The target is adenine phosphoribosyltransferase from Rothia: MSVTEPAPMQQIVPDACTTIENYPHEGILFYDVTTLFANAEVFKQCIDELARRFEGTYDVVAGVEARGFLLASALAYATGKGIMTVRKAGKLPRETFREEYSLEYGTAAVEIHCNDFPTGTRVLLLDDILATGGTLVAAAKLVERAQLQVAGIGVLLELDGLGGRTALESYHVESLSAVTE

The starting design is a 92-residue minibinder: GRNLRLIVYGGPDSSESEVEAAVSQAKDWTKKELREFLNIMSKGKLTKKDKAILEKMSKEQLRKVIFEYILKQDQEGPDASISEVINEVKNQ

Here is the predicted structure of the unmutated complex.
């Protein structure tokens, strides 16, 4: 009840984001998370909370391209850990594992390097948004194909009702906030 | 009817997954609503030929036009042709 109690992450995360009408095109309402990244206090709160929720469970932090790199870099630095990059297919220079996944209207693919970490390394996967879960499912499969372990999956914002949490139900998923689509 | 807009969550350079999530919001729209949304997206500049092609499309094809047009504009900028997308989806 005192002002020393922090606002819950459920409120902090969406309050730090902004919306832009008709961007990039007419008919789109763009929900921009980059204002959260620009807010030093909120960004630190988000990173500290992810660190707290997954404390002791992981050896390496993975970020999903591109906004997940920002989160993974900050968390890895704060905890003294290395970084794995999960990139769109075709952008990594060394040998990769590739995972394709279906979209309703097409396909996409992500990749990781084959041999950057020892077998059994525990990987925390981060992204800013959990929507349908397709990208994170593919990333988790890549980690497992590399004979590594998925320690957990952390996101800032979960879009409730799009099936992402169900798609990831075999993993430990933490969302700092959730909104209905 | 509902407000004909799609919410795209993210930051710059929306991913295919984010665009797919946005287009899924239109799953329950009628064909008429989907065509009207395409008219909005094109700023009312669909040609008569474009409209005739869209009239014959299924709901799935109409949502695919929306999906592909958003991605094309992300790659090519404001000069991306909605007519090219319509024809590509028509032809598979």
């Amino acid at each position: 009840m005192s002002v020393t109690e922090p606002a819950p992450m459920q409120q902090i995360v969406p309050d730090a984001c902004t919306t832009i009408e008709n961007y990039p095109h007419e008919g789109i309402l763009f929900y921009d998370v980059t204002t959260l990244f620009a807010n030093a206090e909120v960004f630190k709160q988000c990173i500290d909370e992810l660190a707290r929720r997954f404390e002791g469970t992981y050896d390496v932090v993975a970020g999903v391209e591109a906004r997940g790199f920002l989160l993974a870099s900050a968390l890895a630095y704060a905890t003294g850990k290395g970084i794995m990059t999960v990139r769109k297919a075709g952008k990594l220079p060394r040998e990769t594992f590739r995972e394709e996944y279906s979209l309703e209207y097409g396909t996409a693919a992500v990749e990781i390097h084959c041999n950057d970490f020892p077998t059994g390394t525990r990987v925390l996967l981060l992204d800013d948004i959990l929507a349908t879960g397709g990208t994170l499912v593919a990333a988790a499969k890549l980690v497992e194909r590399a004979q590594l372990q998925v320690a957990g999956i952390g996101v800032l914002l979960e879009l409730d009702g799009l099936g992402g949490r169900t798609a990831l139900e075999s993993y430990h998923v933490e969302s700092l906030s959730a909104v209905t689509e | 009817g509902r407000n004909l807009r799609l919410i795209v969550y993210g930051g710059p350079d929306s991913s295919e997954s984010e665009v797919e999530a946005a287009v899924s919001q239109a799953k329950d729209w009628t064909k008429k609503e989907l065509r009207e949304f395409l008219n909005i997206m094109s700023k009312g500049k669909l040609t008569k030929k474009d409209k005739a092609i869209l009239e014959k499309m299924s709901k799935e094809q109409l949502r695919k036009v929306i999906f592909e047009y958003i991605l094309k504009q992300d790659q090519e900028g404001p000069d991306a042709s909605i007519s090219e997308v319509i024809n590509e989806v028509k032809n598979q």

The binder's strand pairs with the target strand around Leu29 to Tyr31. Its first helix lies beside target Arg67, Leu103 and Thr135, while its second and fourth helices meet the target loops around His25 and Tyr105.

Every structure here, and every gain, loss or tie, is a computational estimate rather than a measurement. Each mutant is compared with the parent sequence, the best design so far. Mutated residues always belong to the binder, and the partners they contact to the target.

What do leucine in place of Ser17 and arginine in place of Met41 do? Ser17, in the first helix, hydrogen-bonds to Thr135; Met41, in the second, grazes Glu26.

Result: The mutant ranks far worse and is dropped. The model cannot place it reliably, so contacts offer no explanation, and neither mutation can be blamed alone.

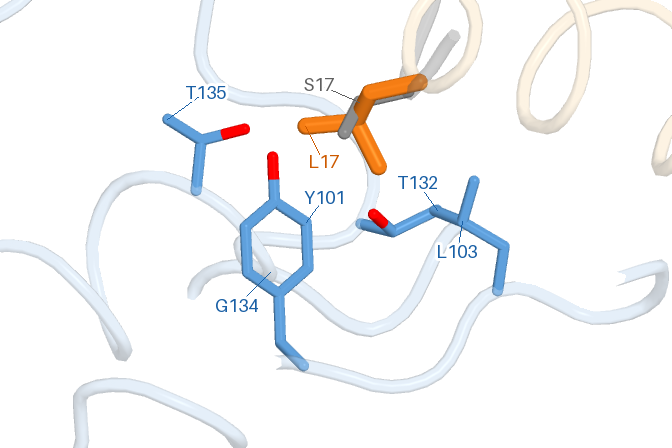
Leucine (orange) in place of Ser17 (gray), with target residues including Thr132 and Thr135 in blue. Only one of the repeated predictions is pictured each time, with dashes for its possible hydrogen bonds; the text follows the consensus of the predictions, so the two can differ.

What about phenylalanine in place of Glu60, a fourth-helix residue that only brushes Tyr105?

Result: The ranking hardly moves, and the parent sequence stays. The ring rests against Glu104 and Tyr105, apparently adding little.

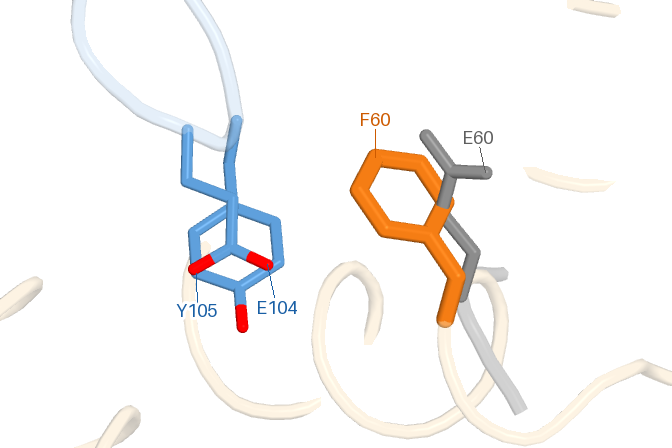
Phenylalanine in place of Glu60, beside target Glu104 and Tyr105.

How do proline in place of Arg5 and lysine in place of Glu68 fare? Arg5, just before the strand, lies against Leu29; Glu68, in the fourth helix, scarcely reaches Tyr105.

Result: By the model, this mutant is less likely to bind, and it is set aside. Pro5 still meets Leu29, but binder Lys43 loses target Glu26. Either a constrained backbone or the charge reversal could be responsible.

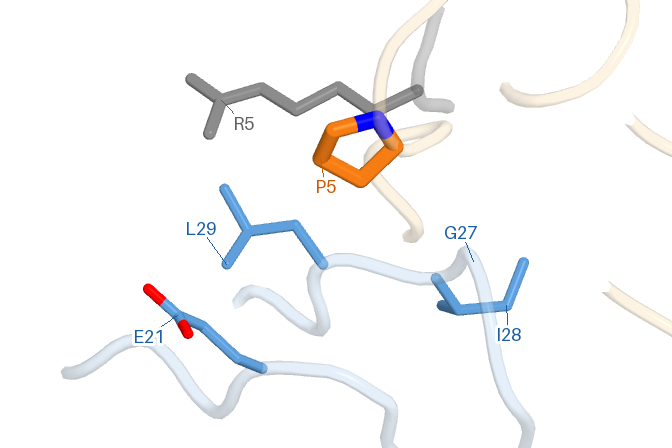
Proline in place of Arg5, near target Gly27 to Leu29.

What follows from glutamate in place of Ser17 and tyrosine in place of Glu60? The serine bonds to Thr135, while Glu60 skims Tyr105.

Result: The pair ranks better and becomes the parent sequence. Glu17 hydrogen-bonds to the backbone of Thr132, Gly133 and Thr135 and to both threonine side chains. Backbone NH groups near a helix start, as here, generally suit a carboxylate. Tyr60 bonds to the Glu104 backbone and leans on Tyr105, so this comparison cannot divide the credit.

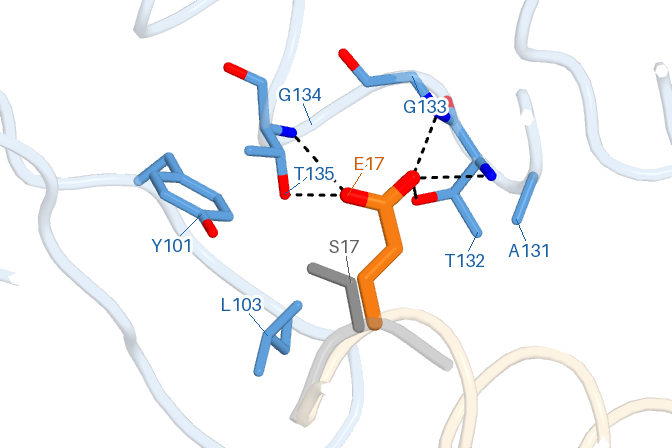
Glutamate in place of Ser17, with target Ala131 to Thr135.

What happens with tyrosine in place of both Gly11 and Ile40? Gly11, just past the strand, lightly touches Phe30, Asp32, Thr34 and Arg67; Ile40, in the second helix, contacts Glu26.

Result: A weaker binder is expected, so neither is kept. Tyr11 meets Ile20, Phe30 and Asp32, and Tyr40 hydrogen-bonds to Glu26. However, binder Gly10 loses its backbone bond to target Val33, which may outweigh those additions.

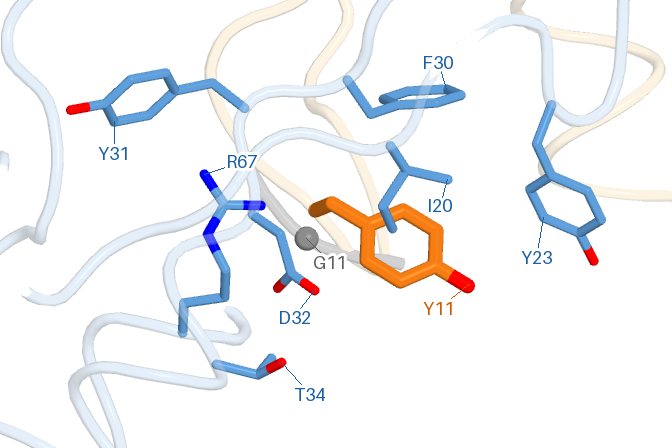
Tyrosine in place of Gly11, near target Ile20, Phe30 and Asp32.

What about threonine in place of Ile7 and phenylalanine in place of Asp74? Ile7, on the strand, rests on Leu29; Asp74, in the fourth helix, grazes Pro24 and His25.

Result: The model finds this mutant more likely to bind, and both mutations carry forward. Phe74 settles against Tyr23, Pro24 and Phe30, while Thr7 makes little contact. Covering that nonpolar patch plausibly helps, though the mutations are not separated.

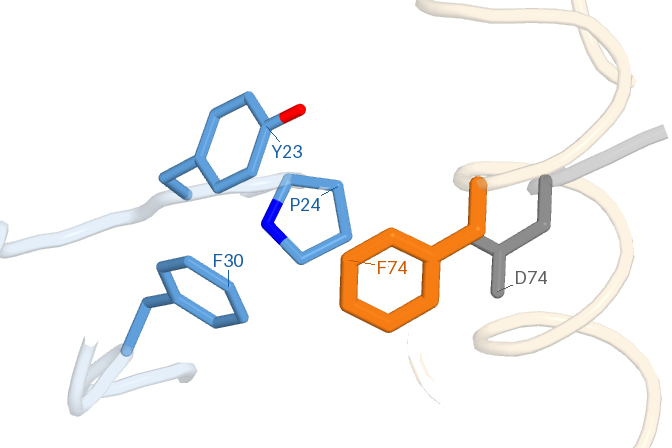
Phenylalanine in place of Asp74, with target Tyr23, Pro24 and Phe30.

How does leucine in place of Val8 fare? This strand residue touches Ile28 and Phe30, and its backbone pairs with Leu29 and Tyr31.

Result: It ranks better and joins the parent sequence. Leucine keeps those contacts and extends to Pro24. The extra reach may help, although contacts also shift around binder residues 11 to 13.

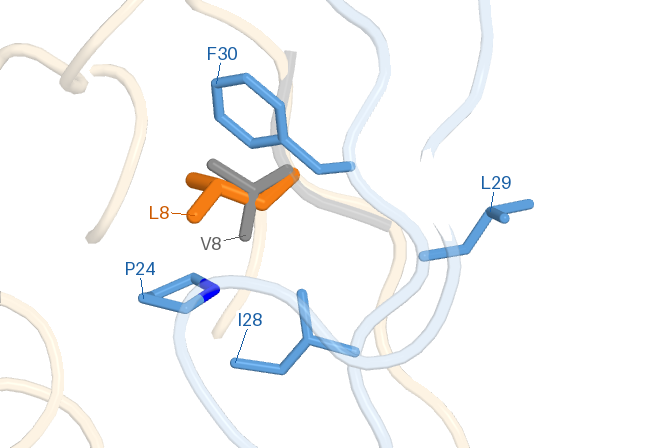
Leucine in place of Val8, among target Pro24, Ile28 and Phe30.

What does serine in place of Glu17 do? The glutamate currently bonds to the backbone from Thr132 through Thr135 and to both threonine hydroxyls.

Result: The reversal ranks worse, so Glu17 stays. Serine bonds only to Thr135. This single mutation shows that glutamate contributes in its own right, probably through its hydrogen-bond network.

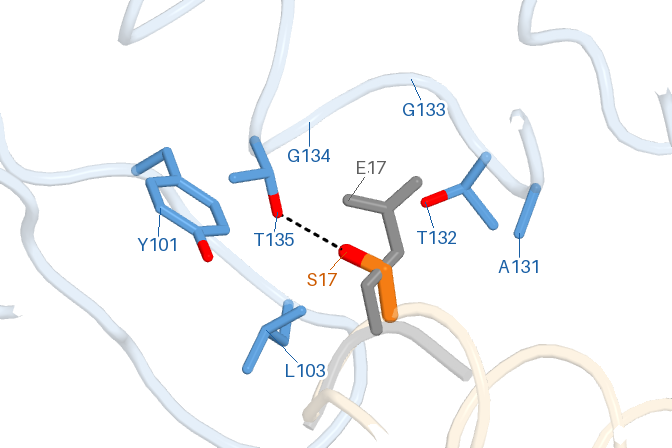
Serine in place of Glu17, with target Ala131 to Thr135.

What comes of glycine in place of Gln73, a fourth-helix residue lying against Pro24 and His25?

Result: This mutant is expected to be a stronger binder and is adopted. Glycine hardly touches that loop. Elsewhere, binder Leu6, Pro12 and Gln25 gain target Ile28, Thr34 and Glu181 respectively, while binder Leu8 loses Pro24. Removing the side chain may let the interface settle differently.

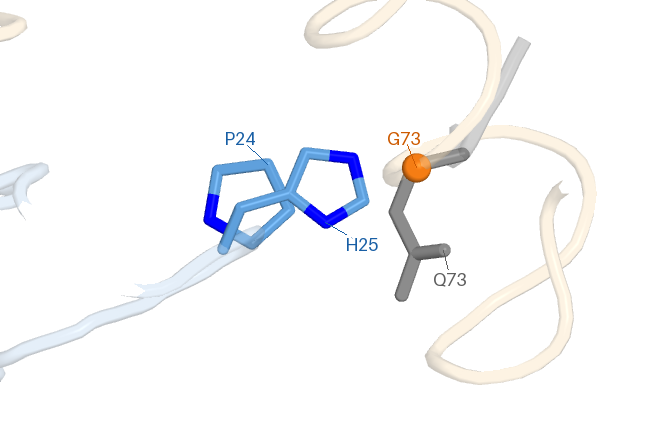
Glycine in place of Gln73, beside target Pro24 and His25.

What about arginine in place of Tyr60, which bonds to the Glu104 backbone and leans on Tyr105?

Result: The two rank about level, and tyrosine stays. Arginine makes the same contacts, suggesting that a ring is unnecessary here.

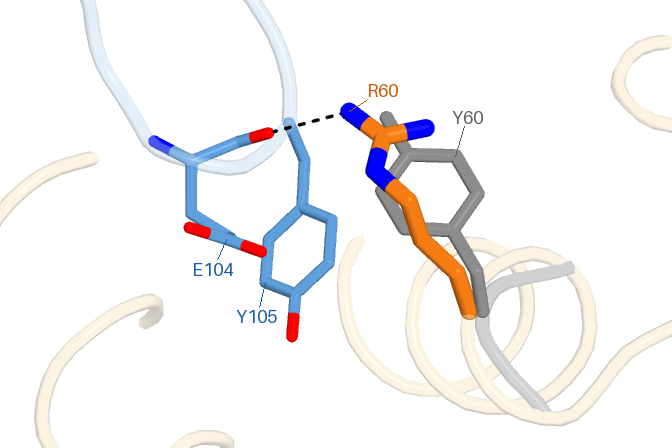
Arginine in place of Tyr60, beside target Glu104 and Tyr105.

How do phenylalanine in place of Arg5 and glutamate in place of Arg63 fare? Arg5 touches Leu29. Arg63, in the fourth helix, forms a salt bridge with Glu104 and a hydrogen bond with Tyr105.

Result: Predicted binding is much the same, and neither is kept. Phe5 only skims Gly27 and Leu29. Glu63 retains the Tyr105 contacts without the salt bridge, which therefore seems dispensable.

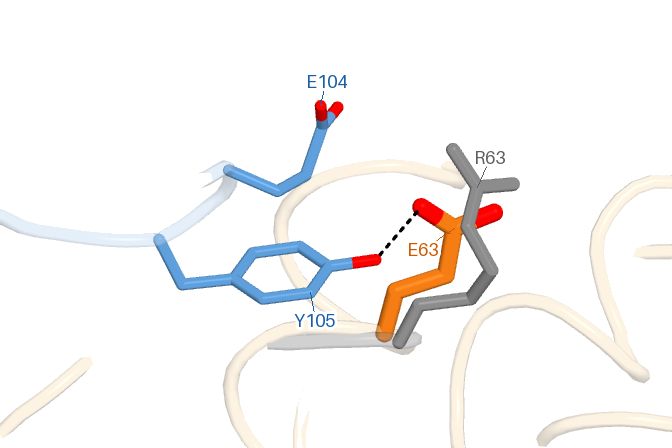
Glutamate in place of Arg63, near target Glu104 and Tyr105.

What happens with leucine in place of Phe74, whose ring covers Tyr23, Pro24 and Phe30?

Result: Little changes in the ranking, so Phe74 remains. Leucine misses Phe30 but holds the other two, so a smaller nonpolar group appears sufficient.

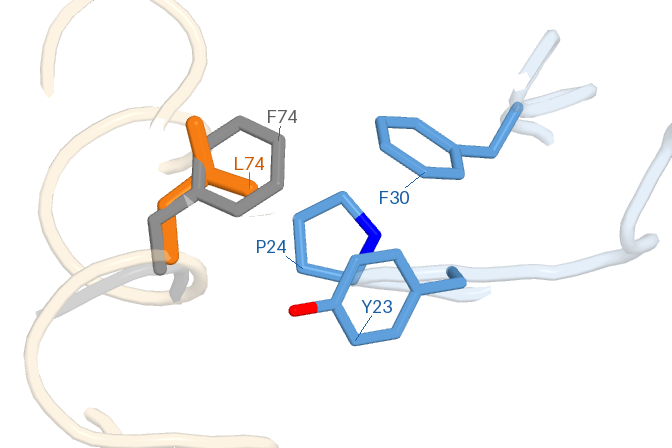
Leucine in place of Phe74, with target Tyr23, Pro24 and Phe30.

What does leucine in place of Lys64 do? This fourth-helix lysine lies along Tyr105.

Result: It is roughly a tie, and the parent sequence stands. Leucine also meets Tyr105, suggesting a contact that depends on hydrocarbon more than charge.

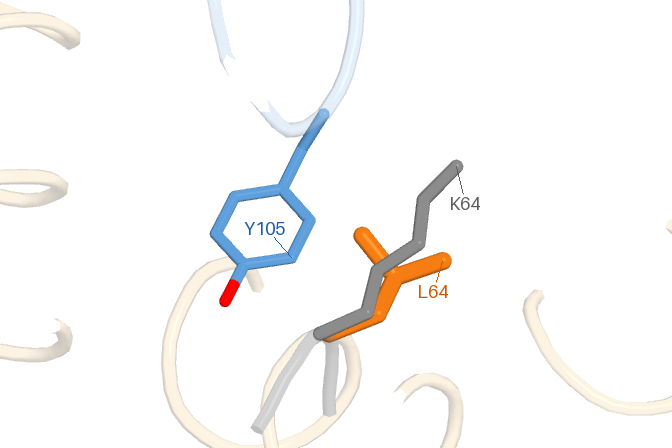
Leucine in place of Lys64, beside target Tyr105.

What about tryptophan in place of Tyr9, a strand residue nestled among Tyr31, Leu157, Leu159 and Val179?

Result: By the model, binding is about as likely, and Tyr9 stays. Tryptophan adds Pro14, Cys17 and a hydrogen bond to Glu181. The contacts do not explain why this brings no gain.

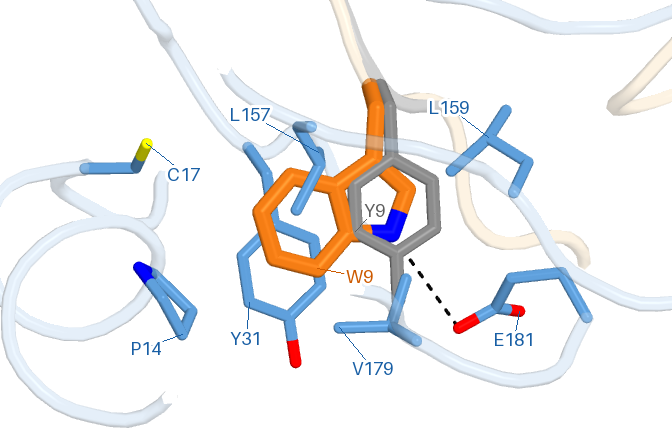
Tryptophan in place of Tyr9, among target Tyr31, Leu157, Leu159 and Glu181.

How does phenylalanine in place of Arg5, the loop residue touching Leu29, fare alone?

Result: The rank is essentially unchanged, and arginine remains. The ring only brushes Gly27 and Leu29, so close side-chain contact here seems to matter little.

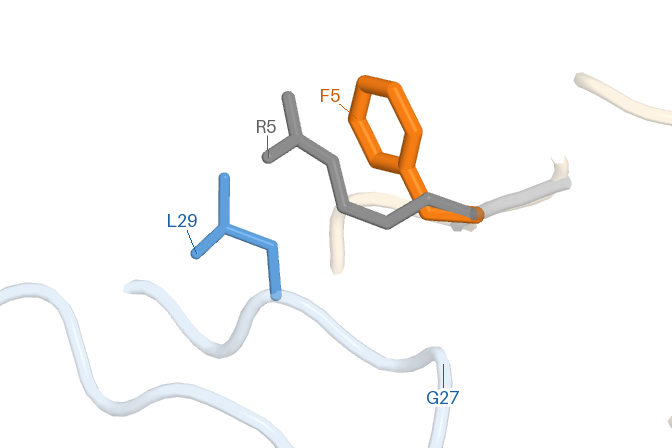
Phenylalanine in place of Arg5, near target Gly27 and Leu29.

What follows from valine in place of Leu8 and lysine in place of Gln25? Leu8 now rests on Ile28 and Phe30; Gln25, in the first helix, hydrogen-bonds to Glu181.

Result: The mutant ranks alongside the parent sequence and is not adopted. Val8 preserves the strand contacts, and Lys25 forms a salt bridge with Glu181. Leucine's advantage may have faded with its Pro24 contact, or the mutations may offset each other.

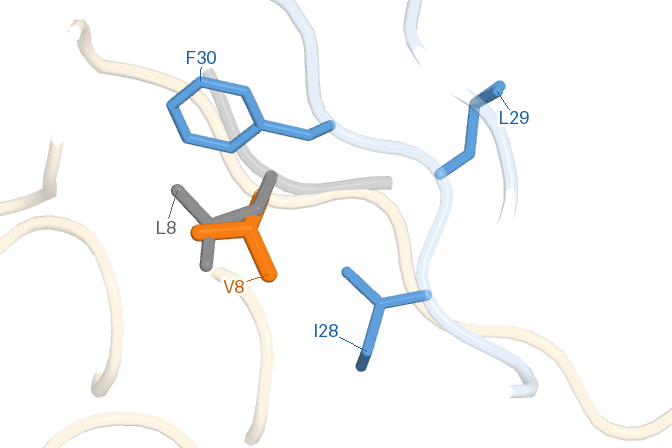
Valine in place of Leu8, with target Ile28 to Phe30.

What do asparagine in place of Gly10 and alanine in place of Ile40 do? Gly10, on the strand, makes backbone bonds with Tyr31 and Val33; Ile40 contacts Glu26.

Result: The mutant ranks worse and is discarded. Asn10 touches Phe30 but loses the Val33 bond, and Ala40 scarcely reaches Glu26. Either loss could account for the drop.

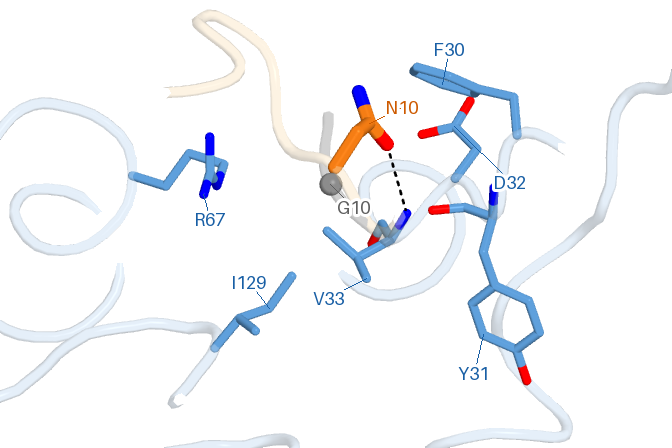
Asparagine in place of Gly10, near target Phe30, Tyr31 and Val33.

The best design carries Thr7, Leu8, Glu17, Tyr60, Gly73 and Phe74, and ranks far better than the start: GRNLRLTLYGGPDSSEEEVEAAVSQAKDWTKKELREFLNIMSKGKLTKKDKAILEKMSKYQLRKVIFEYILKGFQEGPDASISEVINEVKNQ

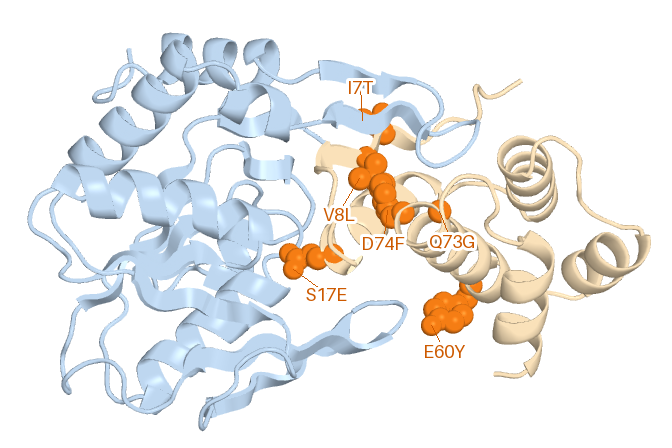
The final complex, with the target pale blue, the binder pale orange and side chains that differ from the start as orange spheres.

For this target, the predictions favor a binder strand paired through positions 6, 8 and 10, with an aliphatic side chain at 8 and an aromatic at 9. They favor glutamate at 17, facing target Thr132 to Thr135, and glycine at 73 beside a nonpolar residue at 74 that covers target Tyr23 and Pro24. Binder positions 60, 63 and 64 surround target Tyr105 and tolerate varied side chains.

The predictions argue against shortening Glu17 to serine. They also favor keeping binder Gly10, Gly11 and Ile40, since both mutants altering these lose the backbone bond to target Val33 and rank worse. Leucine at 17 and proline at 5 warrant caution, though each appears only alongside another mutation.